Researcher: What surface does the binder cover on this archaeal Myb-like domain-containing protein? These are the sequences.

Target: MKWLPEEVEVLKKLYGKKPAREIAKILRRSMYSIEKKARSLGLHRQDYWTKEEIEILEQHYTYASKEELLELLPKRTWNAIQNKAKQLGLKRRTRFKNEQDFKEYLESLRKVVEF

Starting binder: SELRRARLLAVTFDLMLAKAQSYIESQPVPEALKAEFRRLQRAVAVQKRAVAARIPSLADMSDVGDDGRDLGYRLQ

Modelled complex:
């Protein structure tokens, strides 16, 4: 089936960031078609994030420095970290906004320590 | 692996404690929250000892002991 330029651009943006099954749903194409086209374009699956990497972002992205995040995620560029954090709905807060924000931070630490 | 997860947990604890300490040192914080922070510091210390005791490969790495063989790069 012929590929439209718009479909190729979507594939380039998403390949390696989402599972092929999900890309297939978005483009309404078979997984085979997705993989075949990606291969012909020279795309590689290097951007899948492990559970461990996702946990690091969820716990640290909001408050850790850029340098600390790069040390925790040495395989990732800052741009990749920011894009994944956006995808996960995480926001940067390099400072605590108020006392309630600090209380919530301590609670998150307690959950990690005790569990 | 279990070793890798244990190291990641230790780094996670240290980063979270450092951020909280920085806030306590720079802002007026109720004593109840300071007490909770100190309790968490102690809990982290207990967890780190427990994790270290359960990782024999770290205990078996006698050459990992920082004995000062790293000349000129020892930081204080």
């Amino acid at each position: 089936m012929k590929w439209l330029p718009e479909e190729v651009e979507v594939l380039k943006k998403l390949y390696g960031k989402k599972p092929a099954r999900e890309i297939a749903k978005i483009l309404r194409r078979s997984m085979y078609s997705i993989e075949k086209k990606a291969r012909s374009l020279g795309l590689h699956r290097q951007d899948y994030w492990t559970k461990e990497e996702i946990e690091i972002l969820e716990q640290h992205y909001t408050y850790a420095s850029k340098e600390e995040l790069l040390e925790l995620l040495p395989k990732r560029t800052w741009n990749a970290i920011q894009n994944k954090a956006k995808q996960l709905g995480l926001k940067r807060r390099t400072r605590f906004k108020n006392e309630q924000d600090f209380k919530e931070y301590l609670e998150s630490l307690r959950k990690v320590v005790e569990f | 692996s279990e070793l890798r997860r244990a190291r990641l947990l230790a780094v996670t604890f240290d980063l979270m404690l450092a951020k909280a300490q920085s806030y306590i040192e720079s802002q007026p914080v109720p004593e109840a929250l300071k007490a909770e922070f100190r309790r968490l510091q102690r809990a982290v210390a207990v967890q780190k000892r427990a994790v270290a005791a359960r990782i024999p490969s770290l205990a078996d790495m006698s050459d990992v002991g920082d004995d000062g063989r790293d000349l000129g790069y020892r930081l204080q």

Modeller: It covers two neighbouring patches. One includes the target's E55, I56, H60, E68 and L72. The other is a largely hydrophobic stretch from F96 through F102, Y105, L106 and L109 to V113. The binder's first helix spans both, and its second helix lies along the hydrophobic stretch. Every structure here is predicted, and the binding outcomes are computed from those structures, not measured.

Researcher: With the starting binder as the template, what does A43V in the second helix do?

Modeller: Predicted binding is essentially unchanged. A43 only grazes the target's V113, whereas the larger valine nestles against it. Elsewhere, the binder's L33 and F37 reach target L106, and its R39 forms a salt bridge with E114. These added contacts bring no clear benefit, so the template stays.

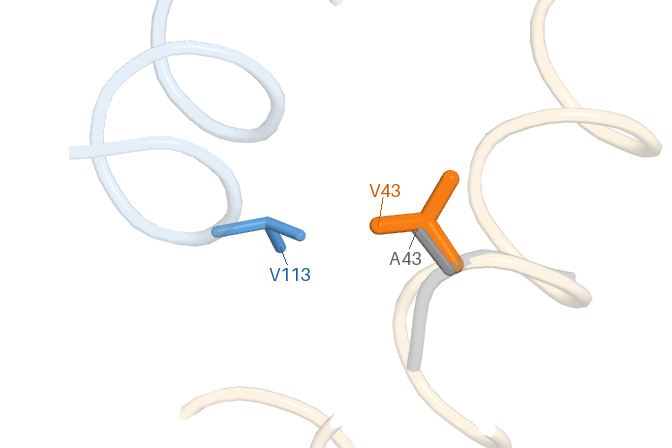
A43V beside target V113, with the old side chain gray, the new one orange and target residues blue. The close-ups each come from a single predicted structure, whose polar contacts are dashed; the discussion ignores those that don't recur across predictions.

Researcher: What about L8Y, L15G, Y23M and E36V together?

Modeller: That design is expected to be a weaker binder, and its placement on the target is uncertain. In the template, L8 rests on target I56, L15 on H60, E68 and L72, and Y23 on F96 and F102, while E36 just brushes L106 and R110. Glycine removes a side chain and tends to loosen helices, and methionine gives up an aromatic ring. Either could matter, but the four edits cannot be separated.

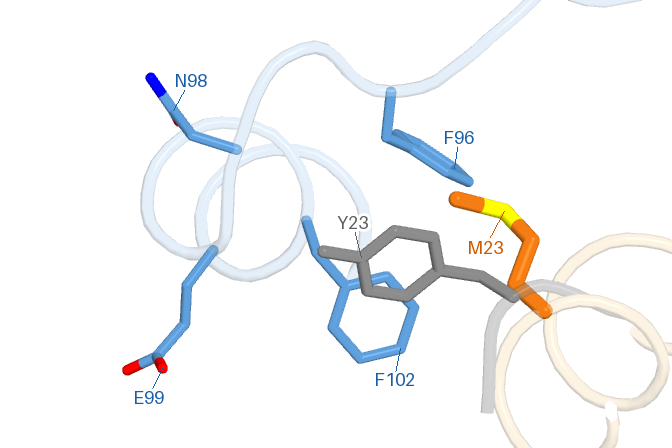
Y23M laid onto the template's pose, near target F96, N98, E99 and F102.

Researcher: How does a design with L8A, T12I, L33M and L40M fare?

Modeller: The modelled interaction gets weaker, with no reliable arrangement of the two chains. Alanine shortens the side chain that meets target I56, and isoleucine lacks the hydroxyl with which T12 can hydrogen-bond to H60. The methionines replace leucines lying against target E99, F102 and K103, and against L106, L109 and R110. All four new residues are hydrophobic, so that property alone does not seem to be enough.

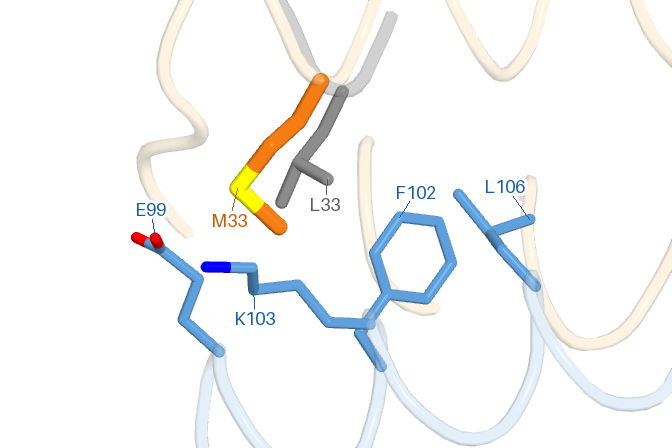
L33M laid onto the template's pose, among target E99, F102, K103 and L106.

Researcher: And T12V with L33D?

Modeller: Predicted binding is reduced, and the complex cannot be modelled with confidence. Valine keeps threonine's shape but cannot make its hydrogen bond to target H60. Aspartate puts a negative charge where L33 lies against the ring of F102 and the acidic E99. Both are plausible costs, and either may dominate.

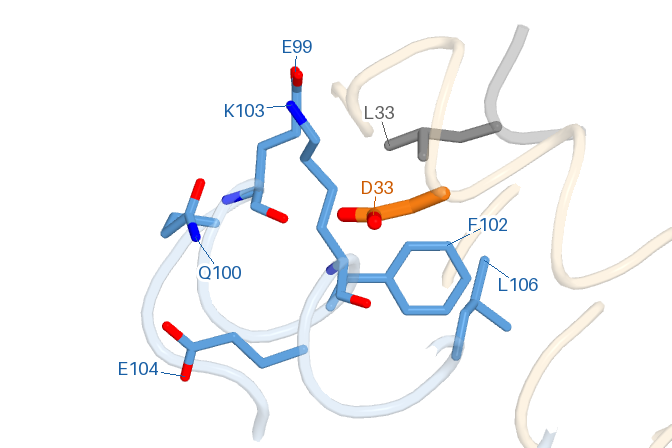
L33D laid onto the template's pose, with target E99, F102, K103 and L106 nearby.

Researcher: What happens with F13I and L15I in the first helix?

Modeller: Predicted binding is improved, and this design becomes the template. I13 keeps the phenylalanine's contacts with target V112 and V113. I15 still meets H60 and E68 but trades L72 for A64. On the second helix, L33 and F37 gain contact with target L106 as L40 loses it. The hydrophobic face may fit a little differently, though neither edit can be credited alone.

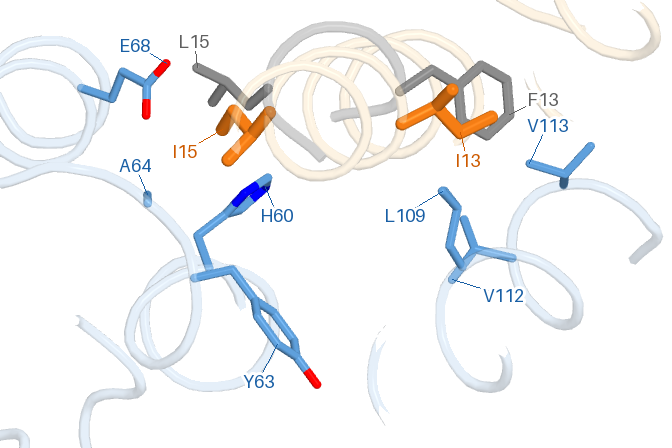
L15I and F13I with target H60, A64, E68, V112 and V113.

Researcher: On that template, what do R4K and K19W do?

Modeller: The modelled interaction gets weaker, and the binding position becomes unclear. The template's R4 forms a salt bridge with target E52, which lysine could in principle keep. K19 lies along F96 and Y105 and hydrogen-bonds to the backbone of T94. A bulky, rigid tryptophan seems unlikely to do both, but R4K may contribute too.

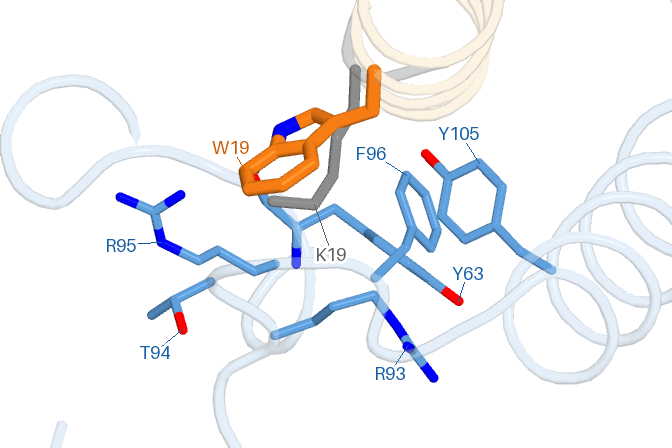
K19W near target Y63, T94, F96 and Y105.

Researcher: How about L8P with I24V?

Modeller: This pair is expected to make a weaker binder, with no dependable model of the complex. L8 has only a glancing contact with target H60 in this template, but proline lacks the backbone NH that a helix needs and may distort the first helix. Valine also trims the side chain that I24 sets against target F102. The two effects are not separated.

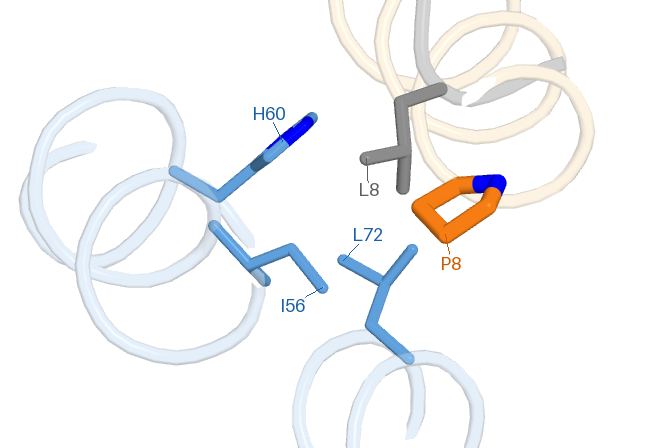
L8P near target I56, H60 and L72.

Researcher: What does L17R do by itself?

Modeller: Predicted binding is reduced. L17 sits against the target's L109, a leucine-to-leucine contact in the hydrophobic stretch. With arginine, the binder has no well-defined placement. The likely reason is that a charged group is costly to shield from water against a nonpolar partner.

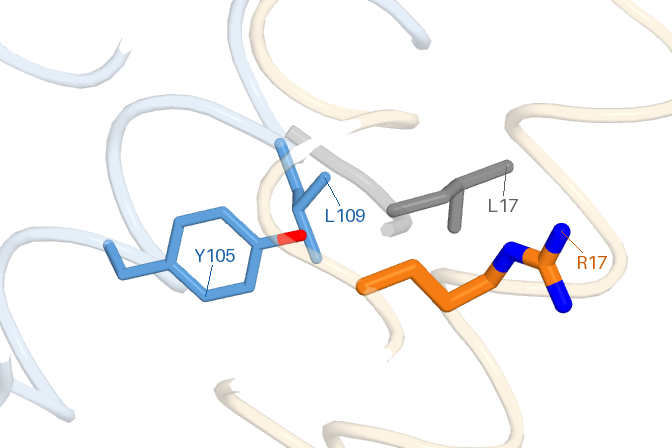
L17R beside target Y105 and L109.

Researcher: And K19E combined with Y23K?

Modeller: The modelled interaction gets much weaker, and no trustworthy complex emerges. In the template, K19 and Y23 both lie against the target's aromatic residues, sharing F96. Glutamate cannot donate a hydrogen bond to the T94 backbone as lysine can, and lysine at 23 offers F96 and F102 no ring. The pair probably disrupts this cluster from both sides.

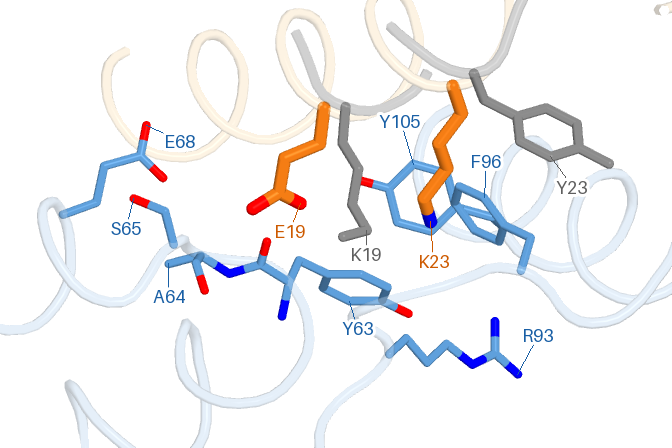
K19E and Y23K laid onto the template's pose, near target Y63, E68, F96 and Y105.

Researcher: What comes of V11E, I13F, I15A and Y23R?

Modeller: The design is expected to be a weaker binder, and where it would sit is uncertain. Glutamate adds charge where V11 skims target H60 and L72. F13 restores the starting residue opposite V112 and V113. Alanine removes most of the side chain that meets H60, A64 and E68, and arginine replaces the ring against F96 and F102. Losing Y23 again accompanies a setback, but any of these edits could contribute.

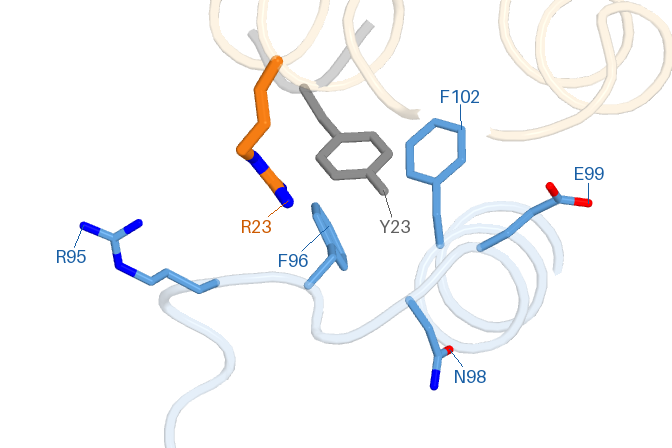
Y23R laid onto the template's pose, near target R95, F96, E99 and F102.

Researcher: What about T12Q alone?

Modeller: Predicted binding is reduced, leaving the complex poorly defined. T12 both presses against target H60 and hydrogen-bonds to it. Glutamine can form hydrogen bonds too, but its polar group sits farther from the backbone. The site seems to want a short side chain with a hydroxyl, which would also fit the earlier designs carrying isoleucine or valine here.

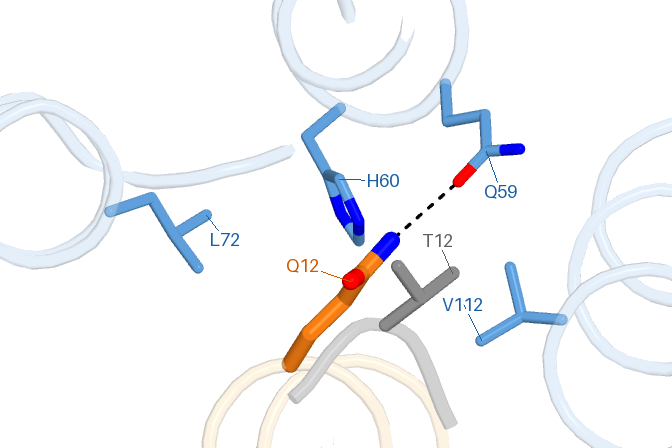
T12Q among target Q59, H60, L72 and V112.

Researcher: And K19M alone?

Modeller: The modelled interaction gets weaker, with no convincing placement. Methionine resembles the lysine's long stem, which lies on target F96 and Y105, but has no amino group to bond to the T94 backbone. Tryptophan and glutamate lack that group as well, so the lysine's tip is probably important.

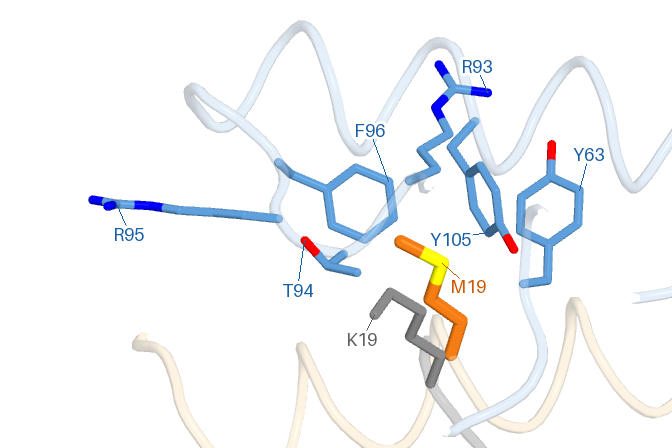
K19M near target Y63, T94, F96 and Y105.

Researcher: How does Y23K fare with L40E?

Modeller: That design is expected to be a much weaker binder, and its docking is unresolved. It puts charges at two packing positions, where Y23 meets target F96 and F102 and L40 meets L109 and R110. Glutamate might pair with R110, but would suit L109 poorly. Both designs with Y23K fall sharply, which casts suspicion on that edit without isolating it.

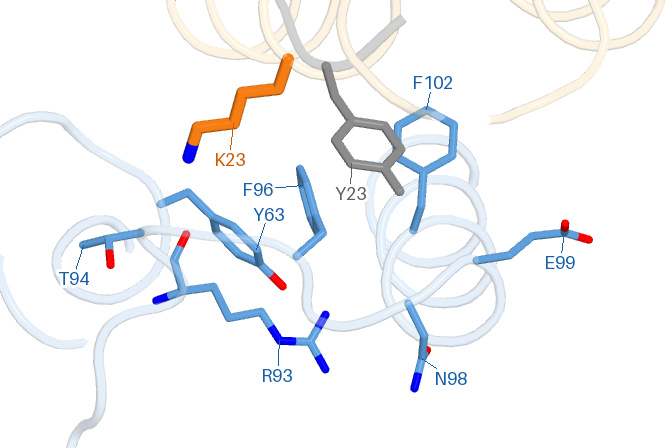
Y23K laid onto the template's pose, near target F96, N98, E99 and F102.

Researcher: What does Q47K in the second helix do?

Modeller: Predicted binding is greatly improved, and the edit joins the template. Q47 hydrogen-bonds to the backbone of target V113, whereas K47 makes only faint contact with that residue. Elsewhere, the binder's T12 gains contact with V112 and its A20 loses Y105. These shifts do not explain so large a gain. A positive charge may suit the nearby target E114, although K47 shows no salt bridge.

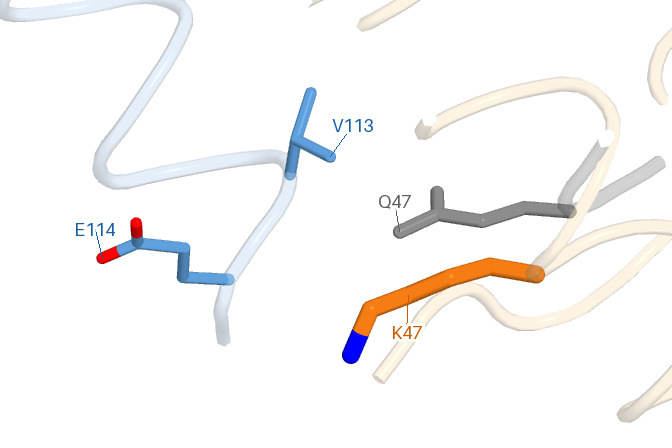
Q47K beside target V113 and E114.

Researcher: From there, what about L9A, I13F, A35I and I55F?

Modeller: This is expected to be a stronger binder, and all four edits are carried forward. F13 covers target V112 and V113, as I13 does. Alanine at 9 gives up a marginal contact with V112, and binder positions 35 and 55 make no lasting target contact before or after. The binder's L40 regains L106, its T12 loses V112, and its R39 comes close to the like-charged R110. The contacts give no clear reason for the gain, and no edit can be singled out.

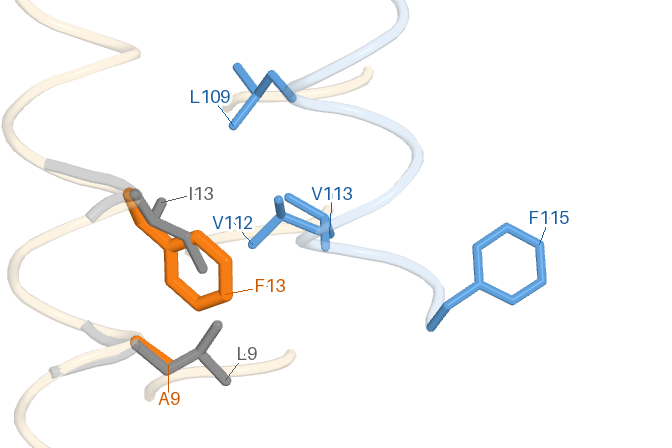
I13F and L9A near target L109, V112, V113 and F115.

Researcher: And F13Y with L40A?

Modeller: Predicted binding is reduced, so the template stays. Tyrosine keeps the contacts with target V112 and V113. Alanine at 40 retains L109 but no longer reaches L106 or R110. Salt bridges from binder R5 to target E55 and from binder R39 to target E114 also disappear. The smaller side chain at 40 is a plausible cause, though the tyrosine's hydroxyl could also be unwelcome beside two valines.

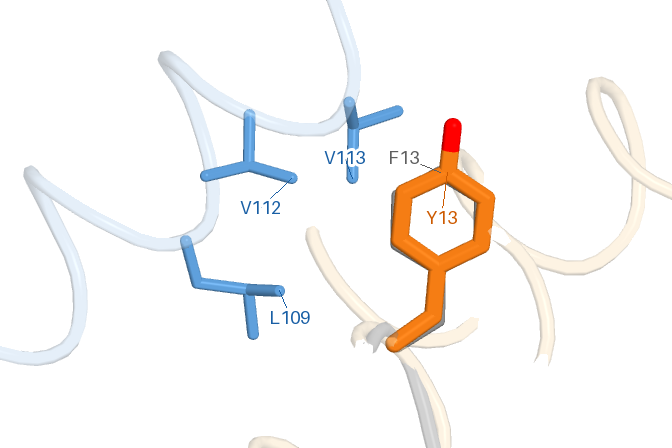
F13Y beside target L109, V112 and V113.

Researcher: Which design is best overall?

Modeller: It is the current template, which differs from the start by L9A, L15I, A35I, Q47K and I55F. It is expected to be a much stronger binder than the starting design, and its interface is confidently predicted. In this complex, K47 hydrogen-bonds to the backbone of target V113.

Final binder: SELRRARLAAVTFDIMLAKAQSYIESQPVPEALKIEFRRLQRAVAVKKRAVAARFPSLADMSDVGDDGRDLGYRLQ

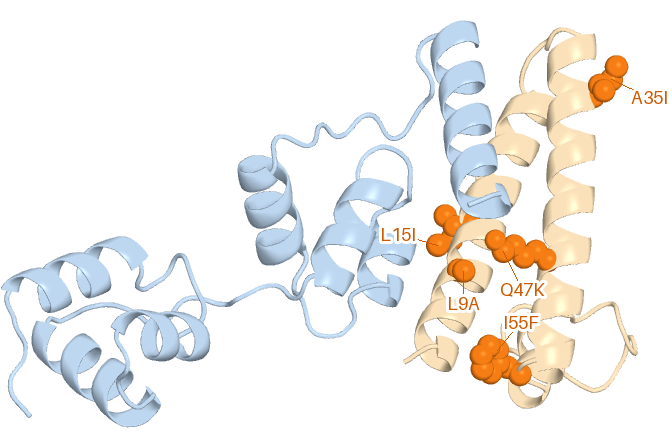
The whole final complex, with the target pale blue, the binder pale orange and side chains that differ from the start as orange spheres.

Researcher: What does this target want from a binder?

Modeller: The predictions favor a hydrophobic face with a few well-placed polar groups. Single edits give the clearest evidence: threonine at binder position 12 for target H60, leucine at 17 for L109, lysine at 19 for the T94 backbone and neighbouring rings, and lysine at 47 near V113 and E114.

Combined edits suggest keeping tyrosine at 23 for F96 and F102, and leucines at 33 and 40 along the hydrophobic stretch. Phenylalanine or isoleucine serves at 13, and isoleucine or leucine at 15. In the best model, the binder's M16 also lies against Y105 and L109, while its R4, R5 and R39 pair with target E52, E55 and E114.

The predictions argue against charge at 17, a longer polar side chain at 12 and losing the amino group at 19. Less directly, they disfavor charge at 23, 33 or 40, shrinking the side chains at 15 or 40, and proline or glycine in the first helix.